Researcher: The target is a protein-tyrosine-phosphatase from Chlorobiaceae: MCVKTTEGRCTVCIHVMFICYENICRSPMAEGIFASLLRRHGLLEYFEVSSAGTVAYQEGSTPDERAIASAVRFGVDISSFRASGLDGDDLQLCDWIFVMDHENHRDVSRLLRPEHADKLYLVMDFVDGCAGQEITDPYYGSADGFDRVARDLFMASEQILLRMFDYYPDLALQAEPFETFQRQERSGD

The starting nanobody, numbered sequentially along its chain, is: QVQLVESGGGLVQPGGSLRLSCVDSRSTSSPYLMNWYRQAPGKERELVAALISSGKAAYADSVKGRFTISRDNAKNTVYLQMRDLKPEDTAVYYCNLIYSLFGGDSPWGQGTQVTVSS

A model of the two together, with the target as the first chain:
């Protein structure tokens, strides 16, 4: 199954990686939210979605409990995810690399070969009026910081997928419309 | 109030042309995706053309080169120009406009019948 770019390049599977510092808060939420969006449209089979940390301090850990709770409010279960340190070889295989803040961007840039540098994005650059803004690490903040992260990632994920439709127009042909003819009228019983 | 209205269908001979129109009278914003589907009797609905808000389009292999999807922003109307029509293009054609990828219903209109017969 081949998905063509705007320039006509074919790919069998679109590799997407979300990266934050330790891979227990922001990036597992991003992975889960984006995968959920893809699943909703019947597109998940065309993607490999993953997340990693710029450091491996939390290797094998589940996400932060607050991140798990926040993702659930968006219908997303990340409780089975396990933190992983970034592998430089896996990084080069990605088609799209999304980082949360400028420190993540700097750290990932050092690992990317120059020919892949244009695949690296700050996730909020996709949200209108938010270019250059960061999704800051919610670990140190108030309880509502995780919900703010989730809302930002929800918005960014929509705009990211829309940009991917622009880059892979044939992907839009695979997107399922949902729900309208499936809904039953209740008052007509 | 959501109201999608498809029009422009009809009876046409093989090789003929039709232009279908889709109007959403409720909307003041541009949709992210603008789609044309078709459904022949006893078959599943199939996506035949998609237009992304950037202006790029994608087409099913069965219609590529013959059908063109477009939008007139001033009239808030999405078109499907069909050329070189074939009997296998006979179907009810529906448009579908998507304003949010996470969002709720994208209701369907009644559709417009296209019949290609000699």
């Amino acid at each position: 199954m081949c998905v063509k770019t705007t320039e006509g390049r074919c790919t069998v599977c679109i590799h997407v990686m979300f990266i934050c510092y330790e891979n227990i808060c922001r990036s597992p939420m991003a992975e889960g939210i984006f995968a959920s969006l893809l699943r909703r449209h019947g597109l998940l089979e065309y993607f490999e979605v993953s997340s990693a940390g710029t450091v491996a301090y939390q290797e094998g850990s589940t996400p932060d409990e607050r991140a798990i709770a926040s993702a659930v409010r968006f219908g997303v279960d990340i409780s089975s995810f396990r933190a992983s340190g970034l592998d430089g070889d896996d990084l080069q295989l990605c088609d799209w690399i999304f980082v949360m803040d400028h420190e993540n961007h700097r750290d990932v840039s050092r690992l990317l070969r120059p020919e892949h540098a244009d695949k690296l994005y700050l996730v909020m650059d996709f949200v209108d009026g938010c270019a250059g803004q960061e999704i800051t690490d919610p670990y140190y903040g108030s309880a509502d910081g995780f919900d703010r992260v989730a809302r930002d990632l929800f918005m960014a994920s929509e705009q990211i997928l829309l940009r991917m439709f622009d880059y892979y127009p044939d992907l839009a042909l695979q997107a399922e419309p949902f729900e309208t003819f499936q809904r039953q009228e209740r008052s007509g019983d | 109030q959501v109201q999608l209205v498809e029009s422009g269908g009809g009876l046409v001979q093989p090789g003929g042309s039709l232009r279908l129109s889709c109007v959403d009278s409720r909307s003041t914003s541009s949709p992210y995706l603008m789609n044309w589907y078709r459904q022949a009797p006893g078959k599943e609905r199939e996506l035949v053309a998609a237009l992304i808000s950037s202006g790029k389009a994608a087409y099913a292999d069965s219609v590529k080169g013959r059908f063109t999807i477009s939008r007139d922003n001033a009239k808030n109307t999405v078109y499907l120009q069909m050329r070189d029509l074939k009997p296998e293009d006979t179907a009810v054609y529906y448009c579908n406009l998507i304003y949010s990828l996470f969002g709720g219903d994208s209701p369907w209109g009644q559709g417009t019948q296209v019949t290609v017969s000699s």

Modeller: All structures and binding effects here come from computation rather than measurement.

Researcher: What does L101G do in the binder's CDR3?

Modeller: Computed binding goes down sharply. The leucine rests against target E158, L161, L162 and F165, and with glycine the binder cannot be placed reliably. That largely hydrophobic patch probably needs a side chain to cover it.

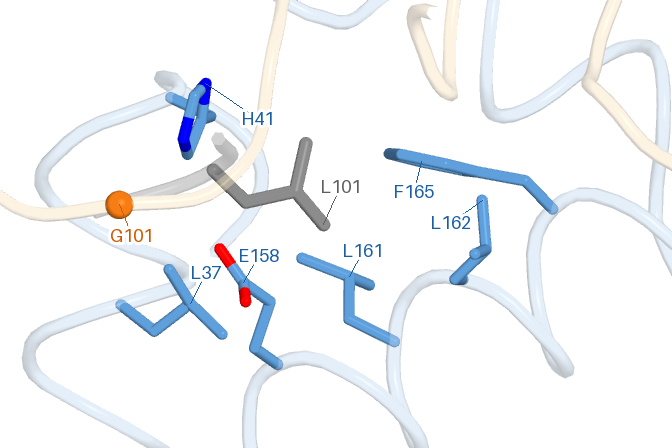
L101G laid onto the earlier pose near target L161, L162 and F165, with the old side chain gray, the new residue orange and the target blue. The close-ups each come from a single predicted structure, whose polar contacts are dashed; some don't hold up in repeat predictions, and the text doesn't count them.

Researcher: What about I52L/L101M/D105I on the starting design?

Modeller: This is predicted to be very damaging. It alters CDR2's I52, which meets target F165, P169 and A172, along with L101. Removing D105's negative charge near target E179 might seem helpful, but no dependable pose emerges, and the mutations' effects cannot be separated.

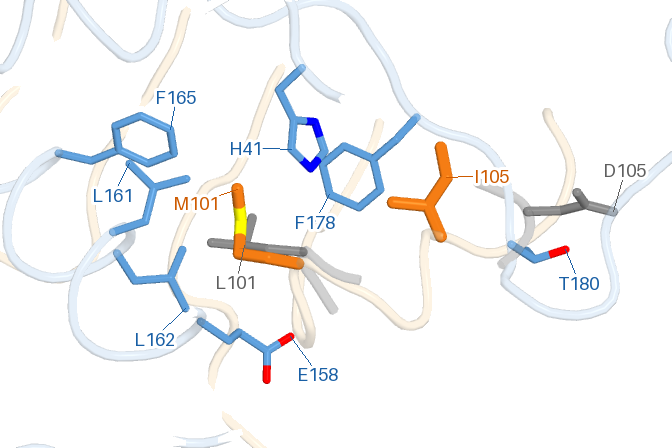
L101M and D105I with target L162, F165, F178 and T180.

Researcher: And Y32S/I52R/F102Y?

Modeller: Computed binding goes up, making this the best design so far. Tyrosine at 102 keeps the phenylalanine's contacts with target L37, F154 and E158 and adds a hydrogen bond to F154's backbone. The binder's R52 takes over a salt bridge to target D166 from K56. In CDR1, S32 still touches target L162 but gives up the tyrosine's contacts with E158 and Q159. No single mutation can be credited.

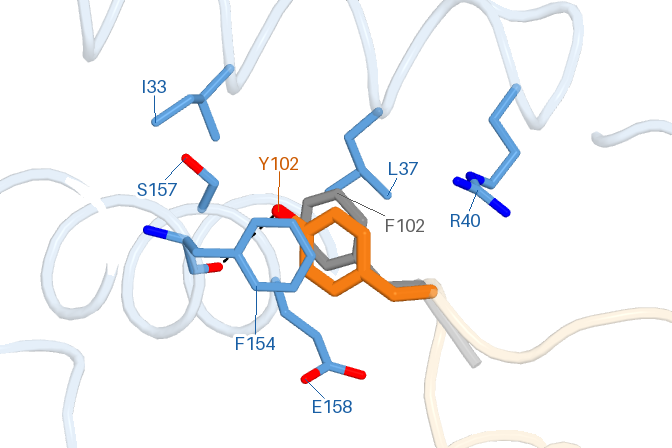
F102Y among target L37, R40, F154 and E158.

Researcher: From there, what does R52I/Y102W do?

Modeller: It is predicted to boost binding greatly and becomes the best design so far. The restored isoleucine trades the salt bridge for nonpolar contact with target F165 and A172. Tryptophan keeps the bond to target F154's backbone and reaches I33 and S36 as well as L37. Its larger ring may fill this site between helices better, though both mutations could contribute.

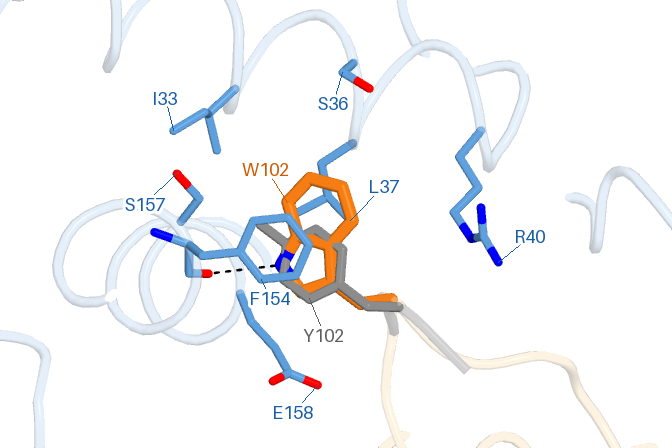
Y102W among target I33, S36, L37 and F154.

Researcher: How does L33V/L101F/W102G fare?

Modeller: Computed binding falls steeply, and the pose becomes uncertain. The binder's L33 in CDR1 only grazes the target, whereas L101 and W102 make extensive contact. Losing the entire tryptophan ring is a plausible cause, but it is not isolated here.

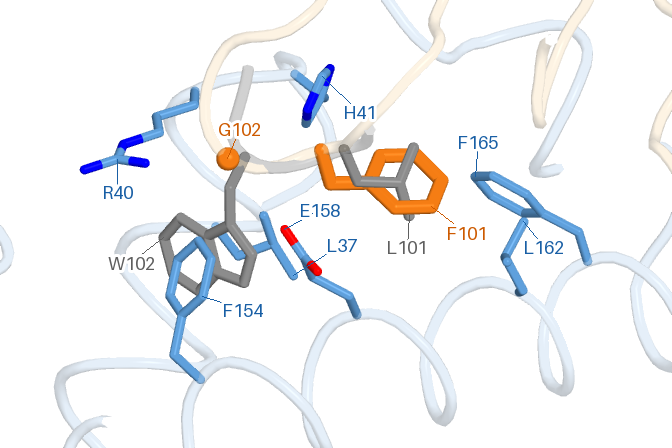
L101F and W102G with target L37, F154, L162 and F165.

Researcher: What if the only mutation is W102F?

Modeller: That is predicted to diminish binding. Phenylalanine still lies against target L37 and F154 but no longer reaches I33 or S36, and the hydrogen bonds to R40 and F154 disappear. Tryptophan's extra area and ring NH both seem useful, so it stays.

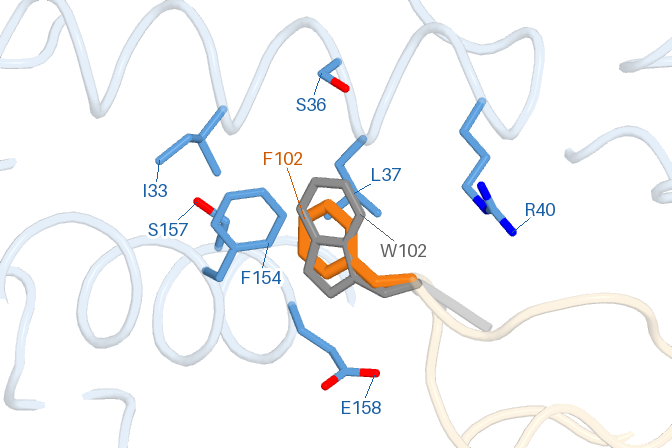
W102F with target I33, S36, L37 and F154.

Researcher: What happens with K56S/A58W/Y59V in CDR2?

Modeller: The set is predicted to be highly damaging. S56 hydrogen-bonds to target D166, but W58 retains only L173 of the alanine's two target partners, losing P169. V59 loses the tyrosine's faint touch on L173. The binder shifts, perhaps because tryptophan is too bulky for the space alanine occupies.

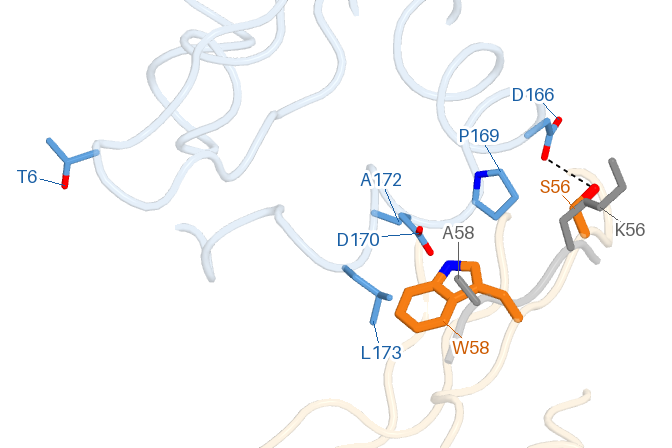
A58W and K56S near target D166, P169 and L173.

Researcher: And S54Y/S100A/G104H?

Modeller: Computed binding goes down. Two serine hydrogen bonds are lost, from CDR2's S54 to target D166 and from CDR3's S100 to target E158, and the new tyrosine finds no lasting partner. H104 gains contact with target F178, which apparently does not compensate.

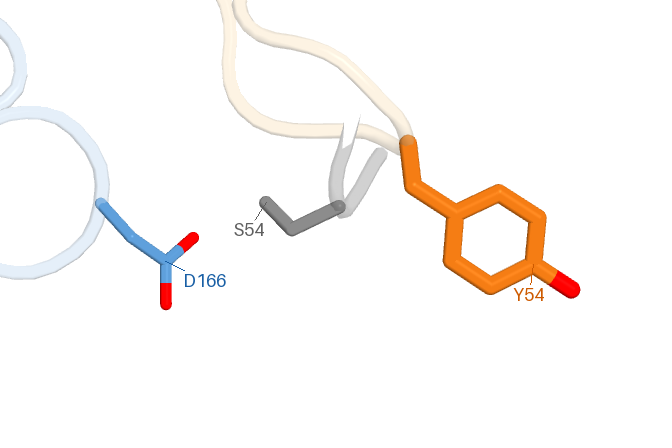
S54Y beside target D166.

Researcher: What comes of A58V/L101V/W102L?

Modeller: A large drop in computed binding, with no trustworthy pose. Both CDR3 side chains stay hydrophobic but shrink, while position 58 grows beside target P169 and L173. Hydrophobicity without the matching shape is probably insufficient, although the blame cannot be divided.

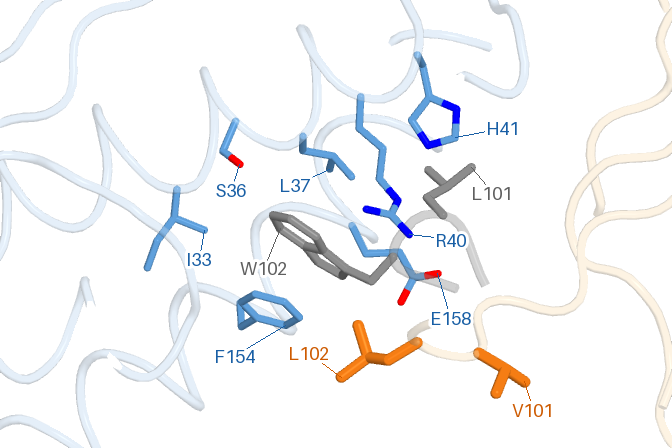
W102L and L101V laid onto the earlier pose near target L37, H41, F154 and E158.

Researcher: What about L101F alone, with W102 in place?

Modeller: It is predicted to be advantageous, giving a new best design so far. Phenylalanine meets the same target residues as leucine, H41, E158, L161, L162 and F165, and its backbone adds a hydrogen bond to R40. The binder's W102 also gains a bond to target S157, and N96 touches target P177. The broader ring may seat CDR3 more snugly. This suggests the loss with L33V/L101F/W102G came from the other mutations.

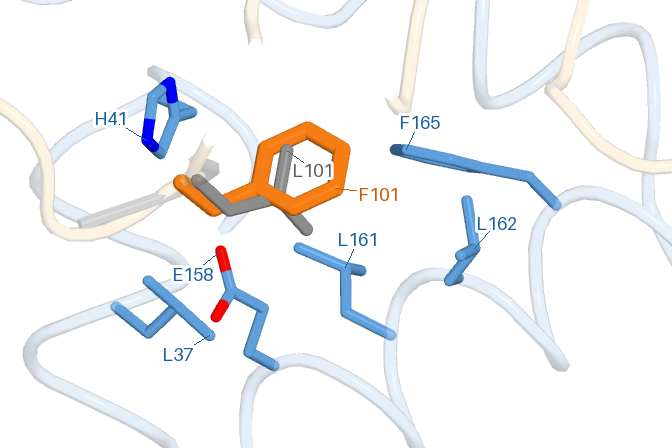
L101F among target H41, E158, L161, L162 and F165.

Researcher: Building on that, what does A50I do in CDR2?

Modeller: Computed binding declines. Isoleucine touches target L173 in addition to A172, but the binder's I52 loses A172, N96 loses P177, and G103 loses its backbone bond to R40. The added bulk seems to disturb its neighbours' fit, so alanine stays.

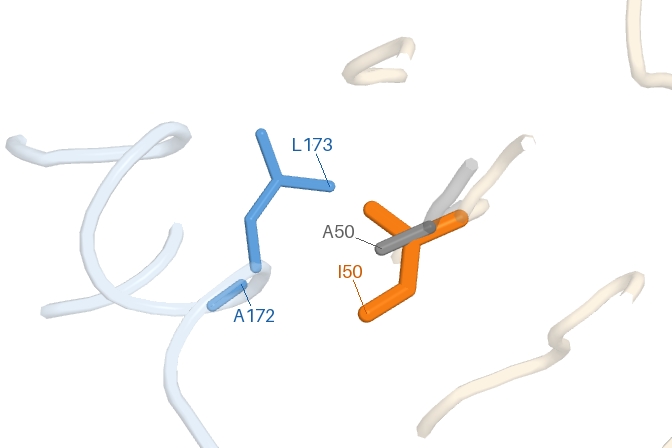
A50I beside target A172 and L173.

Researcher: How about L33V/K56G?

Modeller: The pair is predicted to diminish binding severely. V33 makes firmer contact with target F165 than leucine does, but G56 gives up the lysine's hydrogen bond to target D166's backbone. The binder's A50, N96 and W102 lose contacts too. Glycine might loosen CDR2, but valine cannot be cleared, since both designs containing it fare poorly.

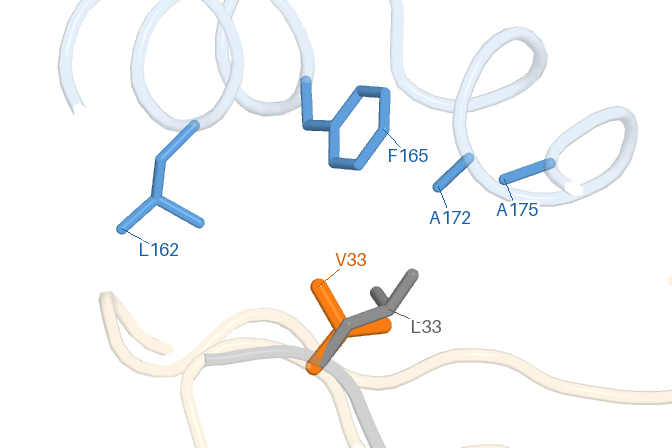
L33V near target L162, F165, A172 and A175.

Researcher: And S54N?

Modeller: Computed binding goes down. Asparagine keeps the hydrogen bond to target D166, and the binder's K56 even gains a salt bridge to it, so the contacts do not explain the decline.

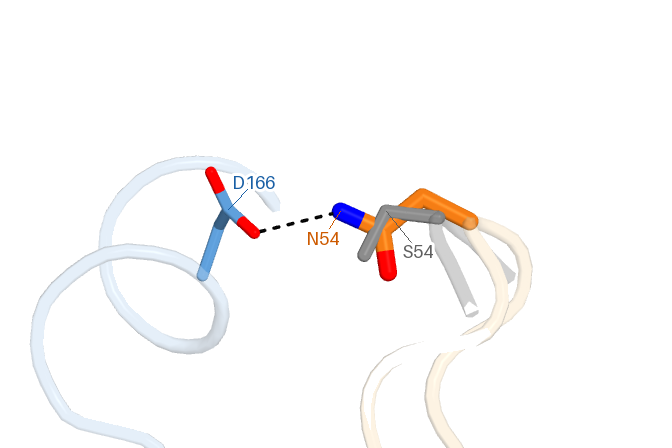
S54N next to target D166.

Researcher: What does S54D do?

Modeller: It is predicted to be strongly damaging. Aspartate replaces serine's hydrogen bond with a negative charge close to target D166. Repulsion would explain why it costs more than the similarly shaped but neutral asparagine.

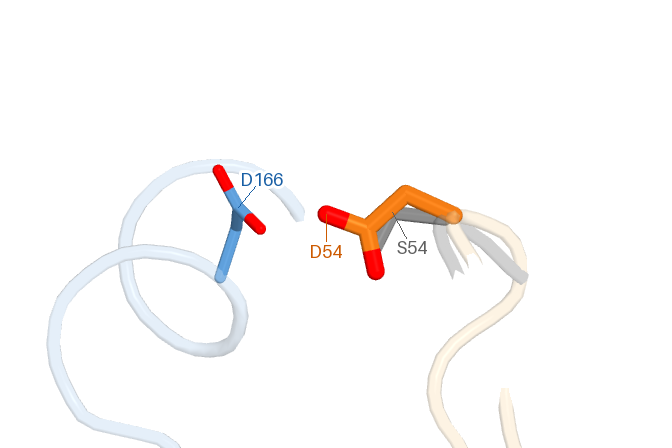
S54D next to target D166.

Researcher: What about A58L/W102E/G104F?

Modeller: Computed binding drops heavily, and the binder has no credible placement. Glutamate removes the ring from target I33, L37 and F154 and would bring a negative charge near E158. That is a likely cause, though added bulk at binder positions 58 and 104 could also matter.

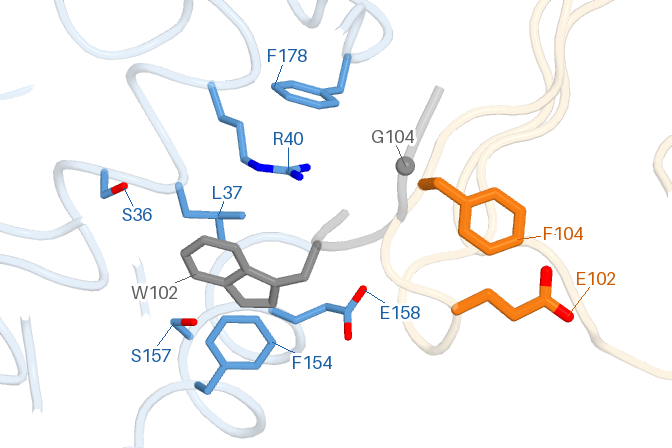
W102E and G104F laid onto the earlier pose near target L37, F154, E158 and F178.

Researcher: Which design is best overall?

Modeller: The one from the L101F round, carrying Y32S/L101F/F102W relative to the start. Its modelled interface is confident and its predicted binding is far better. Its sequence is: QVQLVESGGGLVQPGGSLRLSCVDSRSTSSPSLMNWYRQAPGKERELVAALISSGKAAYADSVKGRFTISRDNAKNTVYLQMRDLKPEDTAVYYCNLIYSFWGGDSPWGQGTQVTVSS

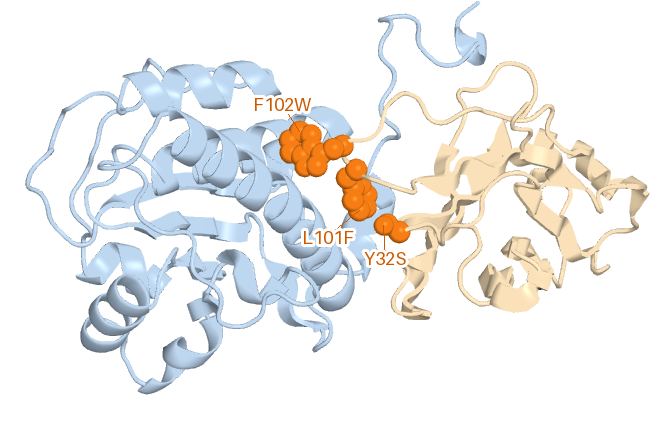
The final complex, with the target pale blue, the binder pale orange and side chains that differ from the start as orange spheres.

Researcher: So what does this target want from a binder?

Modeller: The predictions favor two large aromatic side chains in CDR3: phenylalanine at 101 against target H41, L161, L162 and F165, and tryptophan at 102 against target I33, S36, L37 and F154. Backbone hydrogen bonds from this loop to target R40, H41 and E158 accompany them. Every design that shrinks either side chain fares worse.

In CDR2 they favor a compact nonpolar surface, with A50, I52 and A58 facing target F165, P169, A172 and L173, and a small, neutral serine at 54 bonding to target D166. The binder's K56 and S100, which bond to target D166 and E158, look worth keeping, though they change only alongside other mutations. The predictions argue against a negative charge beside target D166, extra bulk at binder position 50 and probably 58, and gaining a peripheral contact at the expense of those already holding the loops in place.